Biochemist: The target is a bacterial Dabb family protein: MFIHIFGFRWKPAATDEDKARARKEILAFRNVIAGLAAVNVGRNLSERAQGYEFCGLMTFTSKEAFDAYFTHPAHMALLDWLVPLIDPVELDFEA

The starting nanobody is: QVQLQESGGGLVQPGGSLRLSCAASGFTFDDWPMSWVRQAPGEGREWVSGINRDDGRTDYADSVKGRFTIARDNVKNTLYLLMDSLKSDDTAVYYCAKSYFFSRSDYRYRISSWGQGTQVTVSS

Predicted complex (target, then binder):
């Protein structure tokens, strides 16, 4: 299993509509990304969130499936509009 | 249209220094991580360094760590690579890149757009 965890701090320009769009498009990856076993998105409830309000967890069946995700058209389409609106952090590991 | 124009390459002796520049236009420079990538003759492209948009975090390939410094000027929309202690192995075309992320993982899959490149030649 390969675990991909991410968090976003939203830039001031990000609207509630943008945040809802990100949630919708990320959850939809389970329908189109080969080797994606699970996807979860939620609000960060930690006292130590450090501003990372938006959280996600994606579980891939293999490192190879995760590597293929980088160039998947759905992922690239998300990033093209999302990157200007976020300051991301990622935690990636094999389990 | 994203436009990335590198300059500052040239011929230099081993141990010398160069500063590369990349003028960026056609996108909001401040909103994107940026990277340098190089291609030596007969080789594939090699990620050199990346810099984040806001917090100044940087990352470097092991082959250049301690010798190269990436920097950005968000007022001038310009990316820099300061290269010290140059070696013959640094001979390559250097490309400026608009990146999705600043880190060195598989860079080929994290790059949105590329510049035209500038030649750096290190020879005695």
């Amino acid at each position: 299993m390969f675990i991909h965890i991410f968090g976003f701090r939203w830039k001031p320009a990000a609207t509630d509509e943008d945040k809802a769009r990100a949630r919708k498009e990320i959850l939809a990856f389970r329908n189109v990304i080969a080797g994606l076993a699970a996807v979860n998105v939620g609000r960060n409830l930690s006292e130590r969130a450090q501003g990372y309000e938006f959280c996600g967890l994606m579980t891939f069946t293999s490192k190879e499936a995760f590597d293929a995700y980088f160039t998947h058209p759905a992922h690239m389409a998300l990033l093209d509009w999302l990157v200007p609106l976020i300051d991301p952090v990622e935690l990636d590991f094999e389990a | 249209q994203v436009q990335l124009q590198e300059s500052g390459g040239g011929l230099v002796q081993p141990g010398g220094s160069l500063r590369l520049s990349c003028a960026a236009s056609g996108f909001t420079f401040d909103d994107w991580p940026m990277s340098w990538v190089r291609q030596a003759p007969g080789e594939g492209r090699e990620w050199v360094s990346g810099i984040n948009r806001d917090d100044g975090r940087t990352d470097y390939a092991d082959s250049v760590k301690g010798r190269f410094t990436i920097a950005r000027d968000n007022v001038k929309n310009t990316l820099y690579l300061l290269m010290d202690s140059l070696k013959s192995d640094d001979t390559a075309v250097y490309y400026c890149a608009k990146s999705y992320f600043f880190s060195r993982s598989d860079y080929r899959y994290r790059i949105s757009s590329w510049g035209q490149g500038t030649q750096v030649t290190v020879s005695s």

Structural biologist: All structures and binding effects here are predictions, not measurements, and may be mistaken.

Biochemist: What do the binder substitutions W32L in CDR1 and R110S in CDR3 do?

Structural biologist: They come out behind the start in the prediction. Neither design has a reliable placement on the target, so contacts cannot explain why.

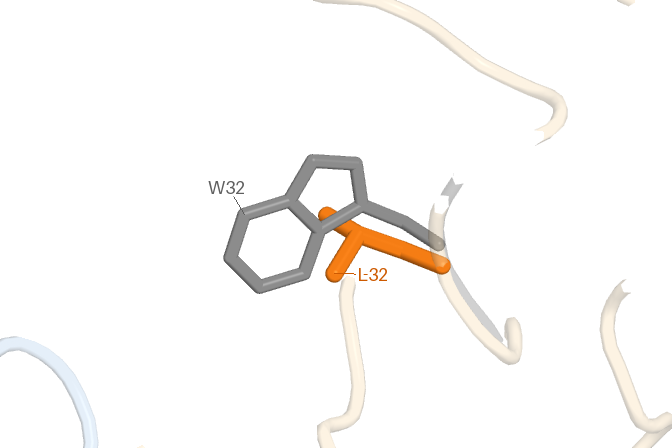
W32L, with the old binder laid onto the new pose, has the old side chain in gray and the new in orange, while target residues, blue elsewhere, are too distant to draw. The close-ups each come from a single predicted structure, whose polar contacts are dashed; some don't hold up in repeat predictions, and the text doesn't count them.

Biochemist: And W32Y with Y109E in CDR3?

Structural biologist: The predicted effect is negative. Again there is no dependable pose to interpret, and the start remains the running best.

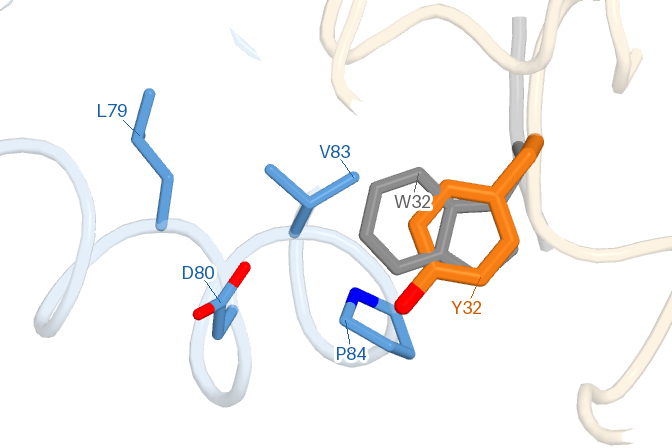
W32Y beside target Leu79, Asp80, Val83 and Pro84.

Biochemist: What about R53I in CDR2 with R110K?

Structural biologist: That pair is expected to reduce affinity. Both binder arginines go, but the pose stays too uncertain to say which matters.

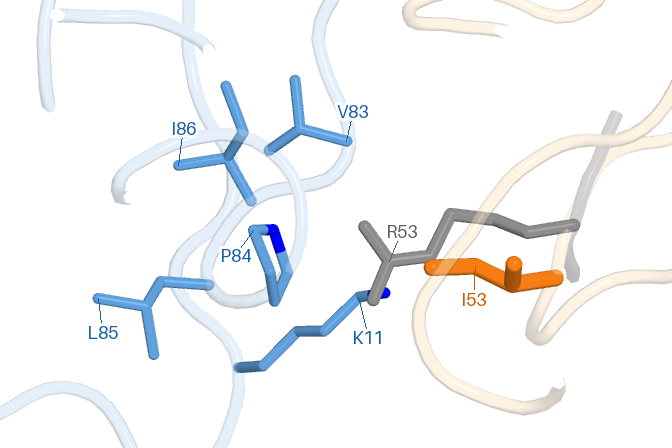
R53I with target Lys11, Val83, Pro84 and Ile86.

Biochemist: How does W32F fare alone?

Structural biologist: The modelled interface improves, making this the running best. The binder now has a credible pose, with its Phe32 against Val83 and Pro84 on a target helix. A compact, nonpolar ring may fit that hydrophobic patch better than bulky tryptophan.

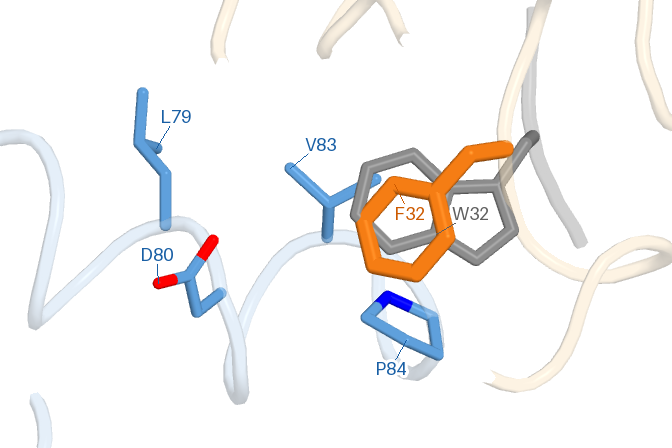
W32F beside target Leu79, Asp80, Val83 and Pro84.

Biochemist: Building on that, what do Y100S and R110N do in CDR3?

Structural biologist: They come out far behind in the prediction. Binder Tyr100 lies against target Met76, Leu79, Asp80 and Val83, hydrogen bonding to Asp80 and the Met76 backbone, while binder Arg110 forms a salt bridge with target Glu90. With both shortened the pose becomes uncertain, and either loss could be responsible.

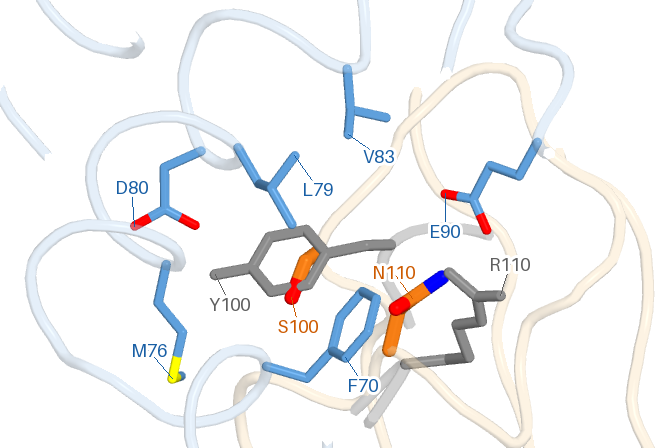
Y100S and R110N, laid onto the earlier pose, with target Phe70, Met76, Asp80 and Glu90.

Biochemist: And Y100A by itself?

Structural biologist: It is computed to be strongly unfavorable, with no reliable pose left. A methyl group cannot span the target helix as tyrosine does, which suggests that binder Tyr100 is an anchor.

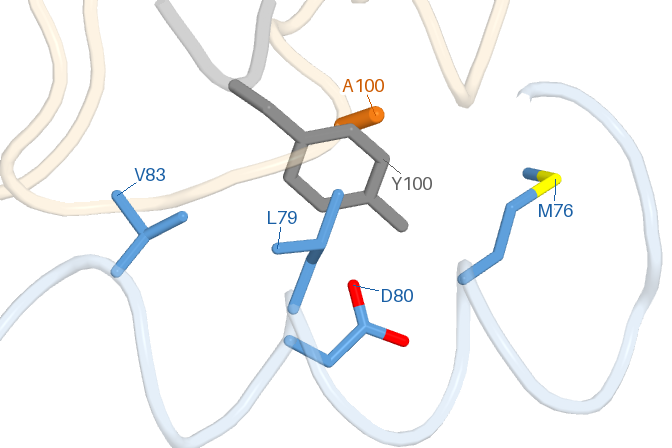
Y100A, laid onto the earlier pose, with target Met76, Leu79, Asp80 and Val83.

Biochemist: What happens with Y100L and S112I, both in CDR3?

Structural biologist: The modelled interface deteriorates sharply, and the placement becomes doubtful. Binder Ser112 only grazes target Met76, so losing the tyrosine is the likelier cause, though this round does not isolate it. Leucine is hydrophobic but has neither ring nor hydroxyl.

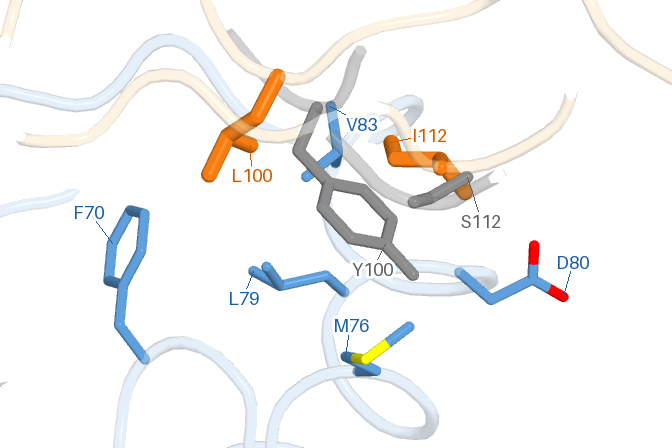
Y100L and S112I with target Phe70, Met76, Leu79, Asp80 and Val83.

Biochemist: How about D31S in CDR1 with Y109R?

Structural biologist: The predicted effect is positive, and both join the running best. Binder Ser31 touches target Pro84 as the aspartate does. At binder position 109, tyrosine's hydrogen bonds to target Lys63 and Asp67 give way to arginine's salt bridge with Asp67, while contact with target Phe70 persists. That pairing may outweigh repulsion from nearby Lys63, but D31S could also contribute.

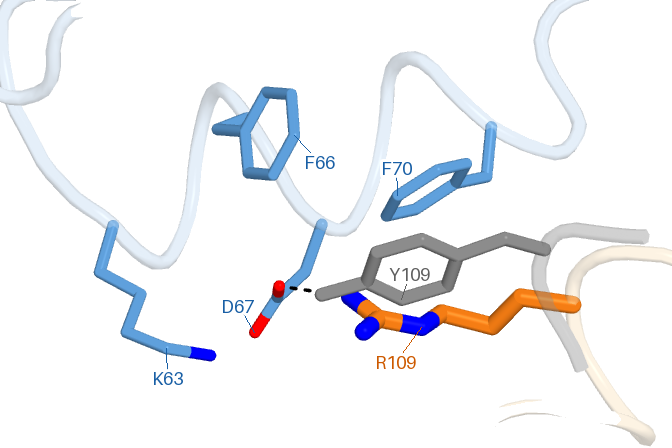
Y109R with target Lys63, Phe66, Asp67 and Phe70.

Biochemist: What follows from S31Y with Y100E?

Structural biologist: They are expected to reduce affinity greatly. No trustworthy pose remains. Glutamate removes the binder's Tyr100 ring and may repel target Asp80, although extra bulk beside target Pro84 could hurt too.

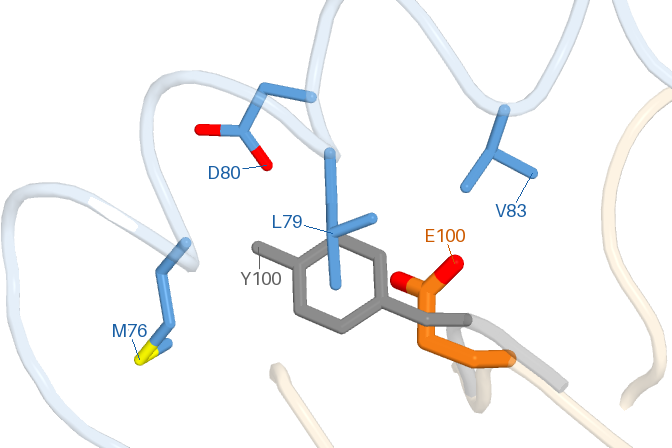
Y100E, laid onto the earlier pose, with target Met76, Leu79, Asp80 and Val83.

Biochemist: And the opposite charge, Y100R?

Structural biologist: The prediction puts it far behind. Arginine could in principle pair with target Asp80, yet the binder has no settled placement. Positive charge apparently cannot replace tyrosine's fit along the helix.

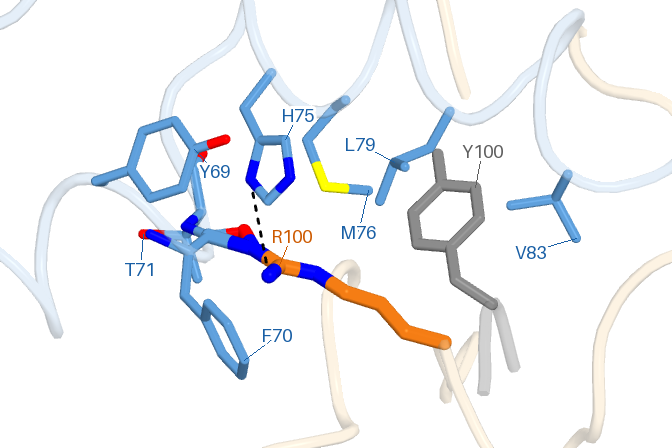
Y100R with target Phe70, His75, Met76, Leu79 and Val83.

Biochemist: What does the round with F32W and, in CDR3, D106N give?

Structural biologist: It is computed to be unfavorable. Binder Trp32 still touches target Val83 and Pro84 and also reaches Asp80, while binder position 106 loses its faint contact with target Phe70. The contacts do not clearly explain the decline, but a wider footprint evidently guarantees nothing.

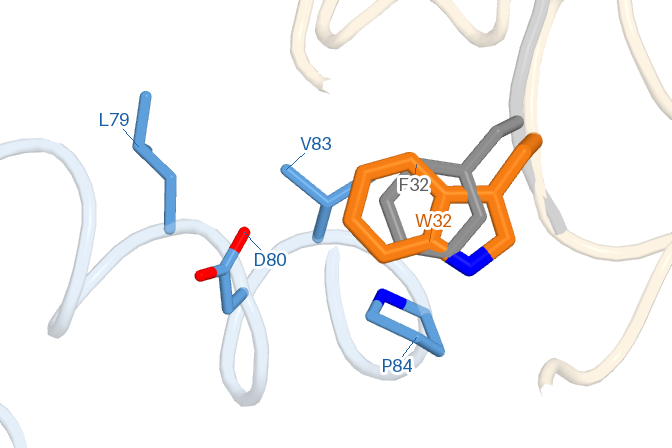
F32W beside target Leu79, Asp80, Val83 and Pro84.

Biochemist: What about S99L and R110Y in CDR3?

Structural biologist: They come out ahead in the prediction and form the new running best. Binder position 110 gives up its salt bridge with target Glu90 but stays against Phe70, which may suit an aromatic neighbor. Neither serine nor leucine at binder position 99 touches the target consistently, so any effect there is probably indirect. Neither substitution can take sole credit.

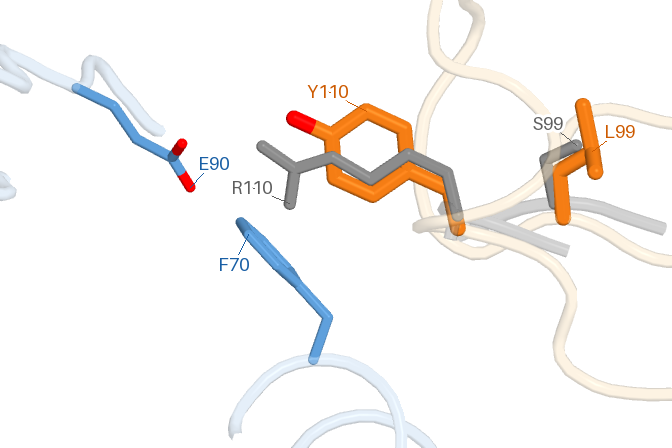
R110Y and S99L with target Phe70 and Glu90.

Biochemist: How do D54W in CDR2 and F101Y in CDR3 fare?

Structural biologist: The predicted effect is strongly negative. Binder Asp54 forms a salt bridge with target Lys11, despite lying near Asp87, and binder Phe101 nestles against target Leu79, Val83 and Pro88. The variant cannot be placed reliably, perhaps because the charge pair is lost, a hydroxyl enters a nonpolar patch, or both.

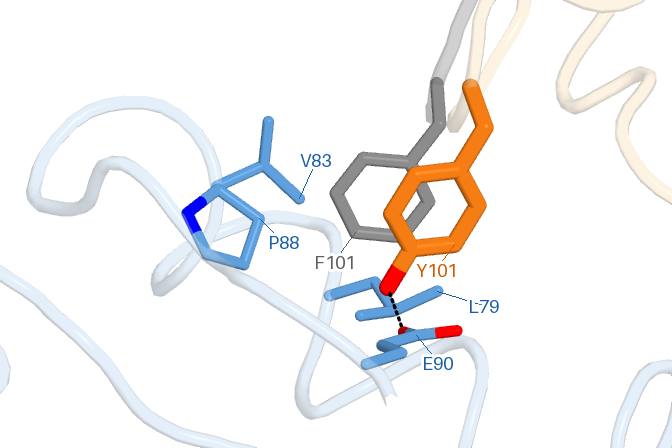
F101Y with target Leu79, Val83, Pro88 and Glu90.

Biochemist: And R109F?

Structural biologist: The modelled interface deteriorates greatly. The salt bridge to target Asp67 disappears, and the new ring only brushes target Phe70. Both tyrosine and arginine offer Asp67 a polar partner, which seems to be what phenylalanine lacks.

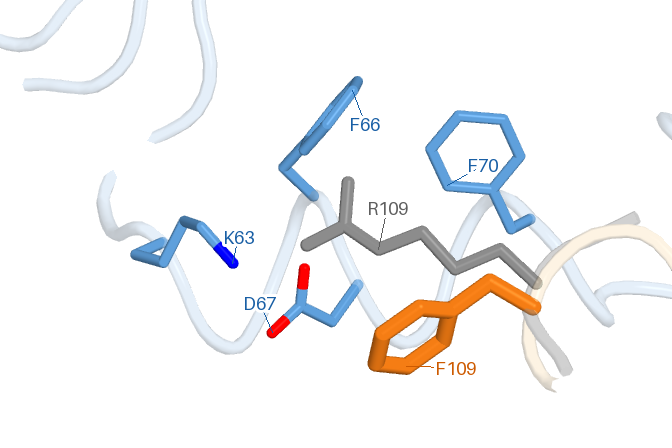
R109F with target Lys63, Phe66, Asp67 and Phe70.

Biochemist: What does Y110L do?

Structural biologist: It is expected to reduce affinity. Leucine still meets target Phe70, and binder Arg109 no longer sits near the like charge of target Lys63, so the contacts offer no obvious cause. Perhaps a flat side chain fits Phe70 better than a branched one.

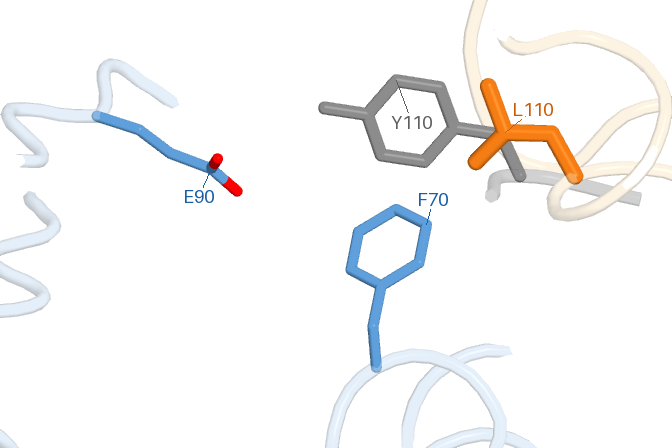
Y110L with target Phe70 and Glu90.

Biochemist: And Y100N?

Structural biologist: That is computed to be highly unfavorable. Binder Asn100 touches only target Leu79, losing the hydrogen bonds and packing at Met76 and Asp80 and the contact with Val83. Its amide is probably too short to stand in for tyrosine.

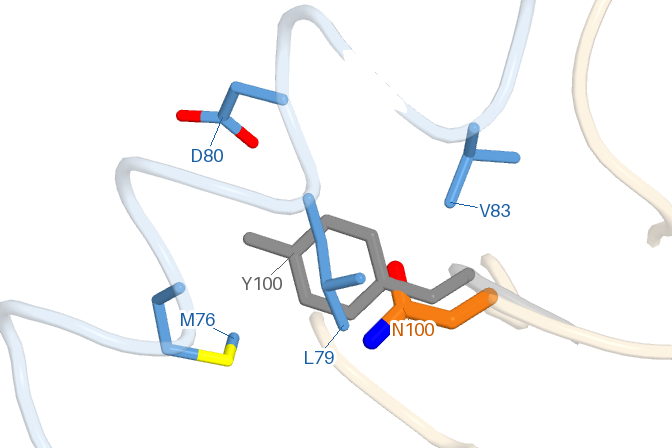
Y100N with target Met76, Leu79, Asp80 and Val83.

Biochemist: Which design is best overall?

Structural biologist: The one carrying D31S, W32F, S99L, Y109R and R110Y. It comes out far ahead of the start in the prediction, with a confidently modelled interface: QVQLQESGGGLVQPGGSLRLSCAASGFTFDSFPMSWVRQAPGEGREWVSGINRDDGRTDYADSVKGRFTIARDNVKNTLYLLMDSLKSDDTAVYYCAKLYFFSRSDYRRYISSWGQGTQVTVSS

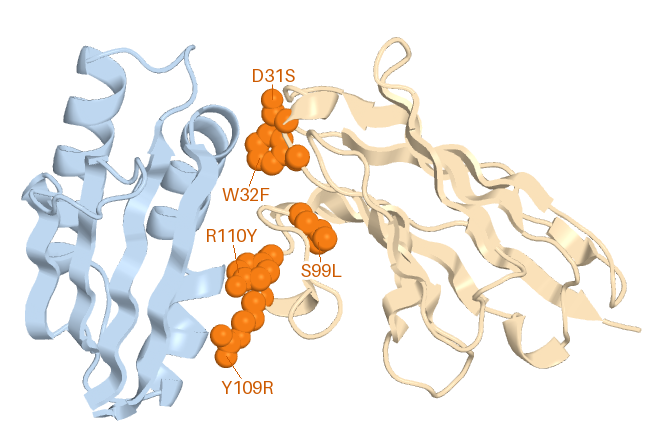
The final complex, with the target pale blue, the binder pale orange and side chains that differ from the start as orange spheres.

Biochemist: So what does this target want from a binder?

Structural biologist: The predictions favor aromatic side chains along the target surface from Met76 to Pro88. Binder Tyr100 combines packing with hydrogen bonds, while Phe32 and Phe101 cover nonpolar residues around target Val83. Binder Tyr110 is preferred over leucine against target Phe70.

Around that core, they favor complementary charges: binder Arg109 with target Asp67, binder Lys98 with target Asp80, binder Asp54 with target Lys11, and binder Arg53 with target Asp87. Arg53 also hydrogen bonds to the target backbone at Val83 and Ile86. Of these charged residues, only Arg109 is probed by a lone substitution.

Above all, the predictions argue against small, aliphatic or charged replacements for binder Tyr100, and against a purely nonpolar ring at position 109. They also disfavor enlarging binder Phe32 to tryptophan.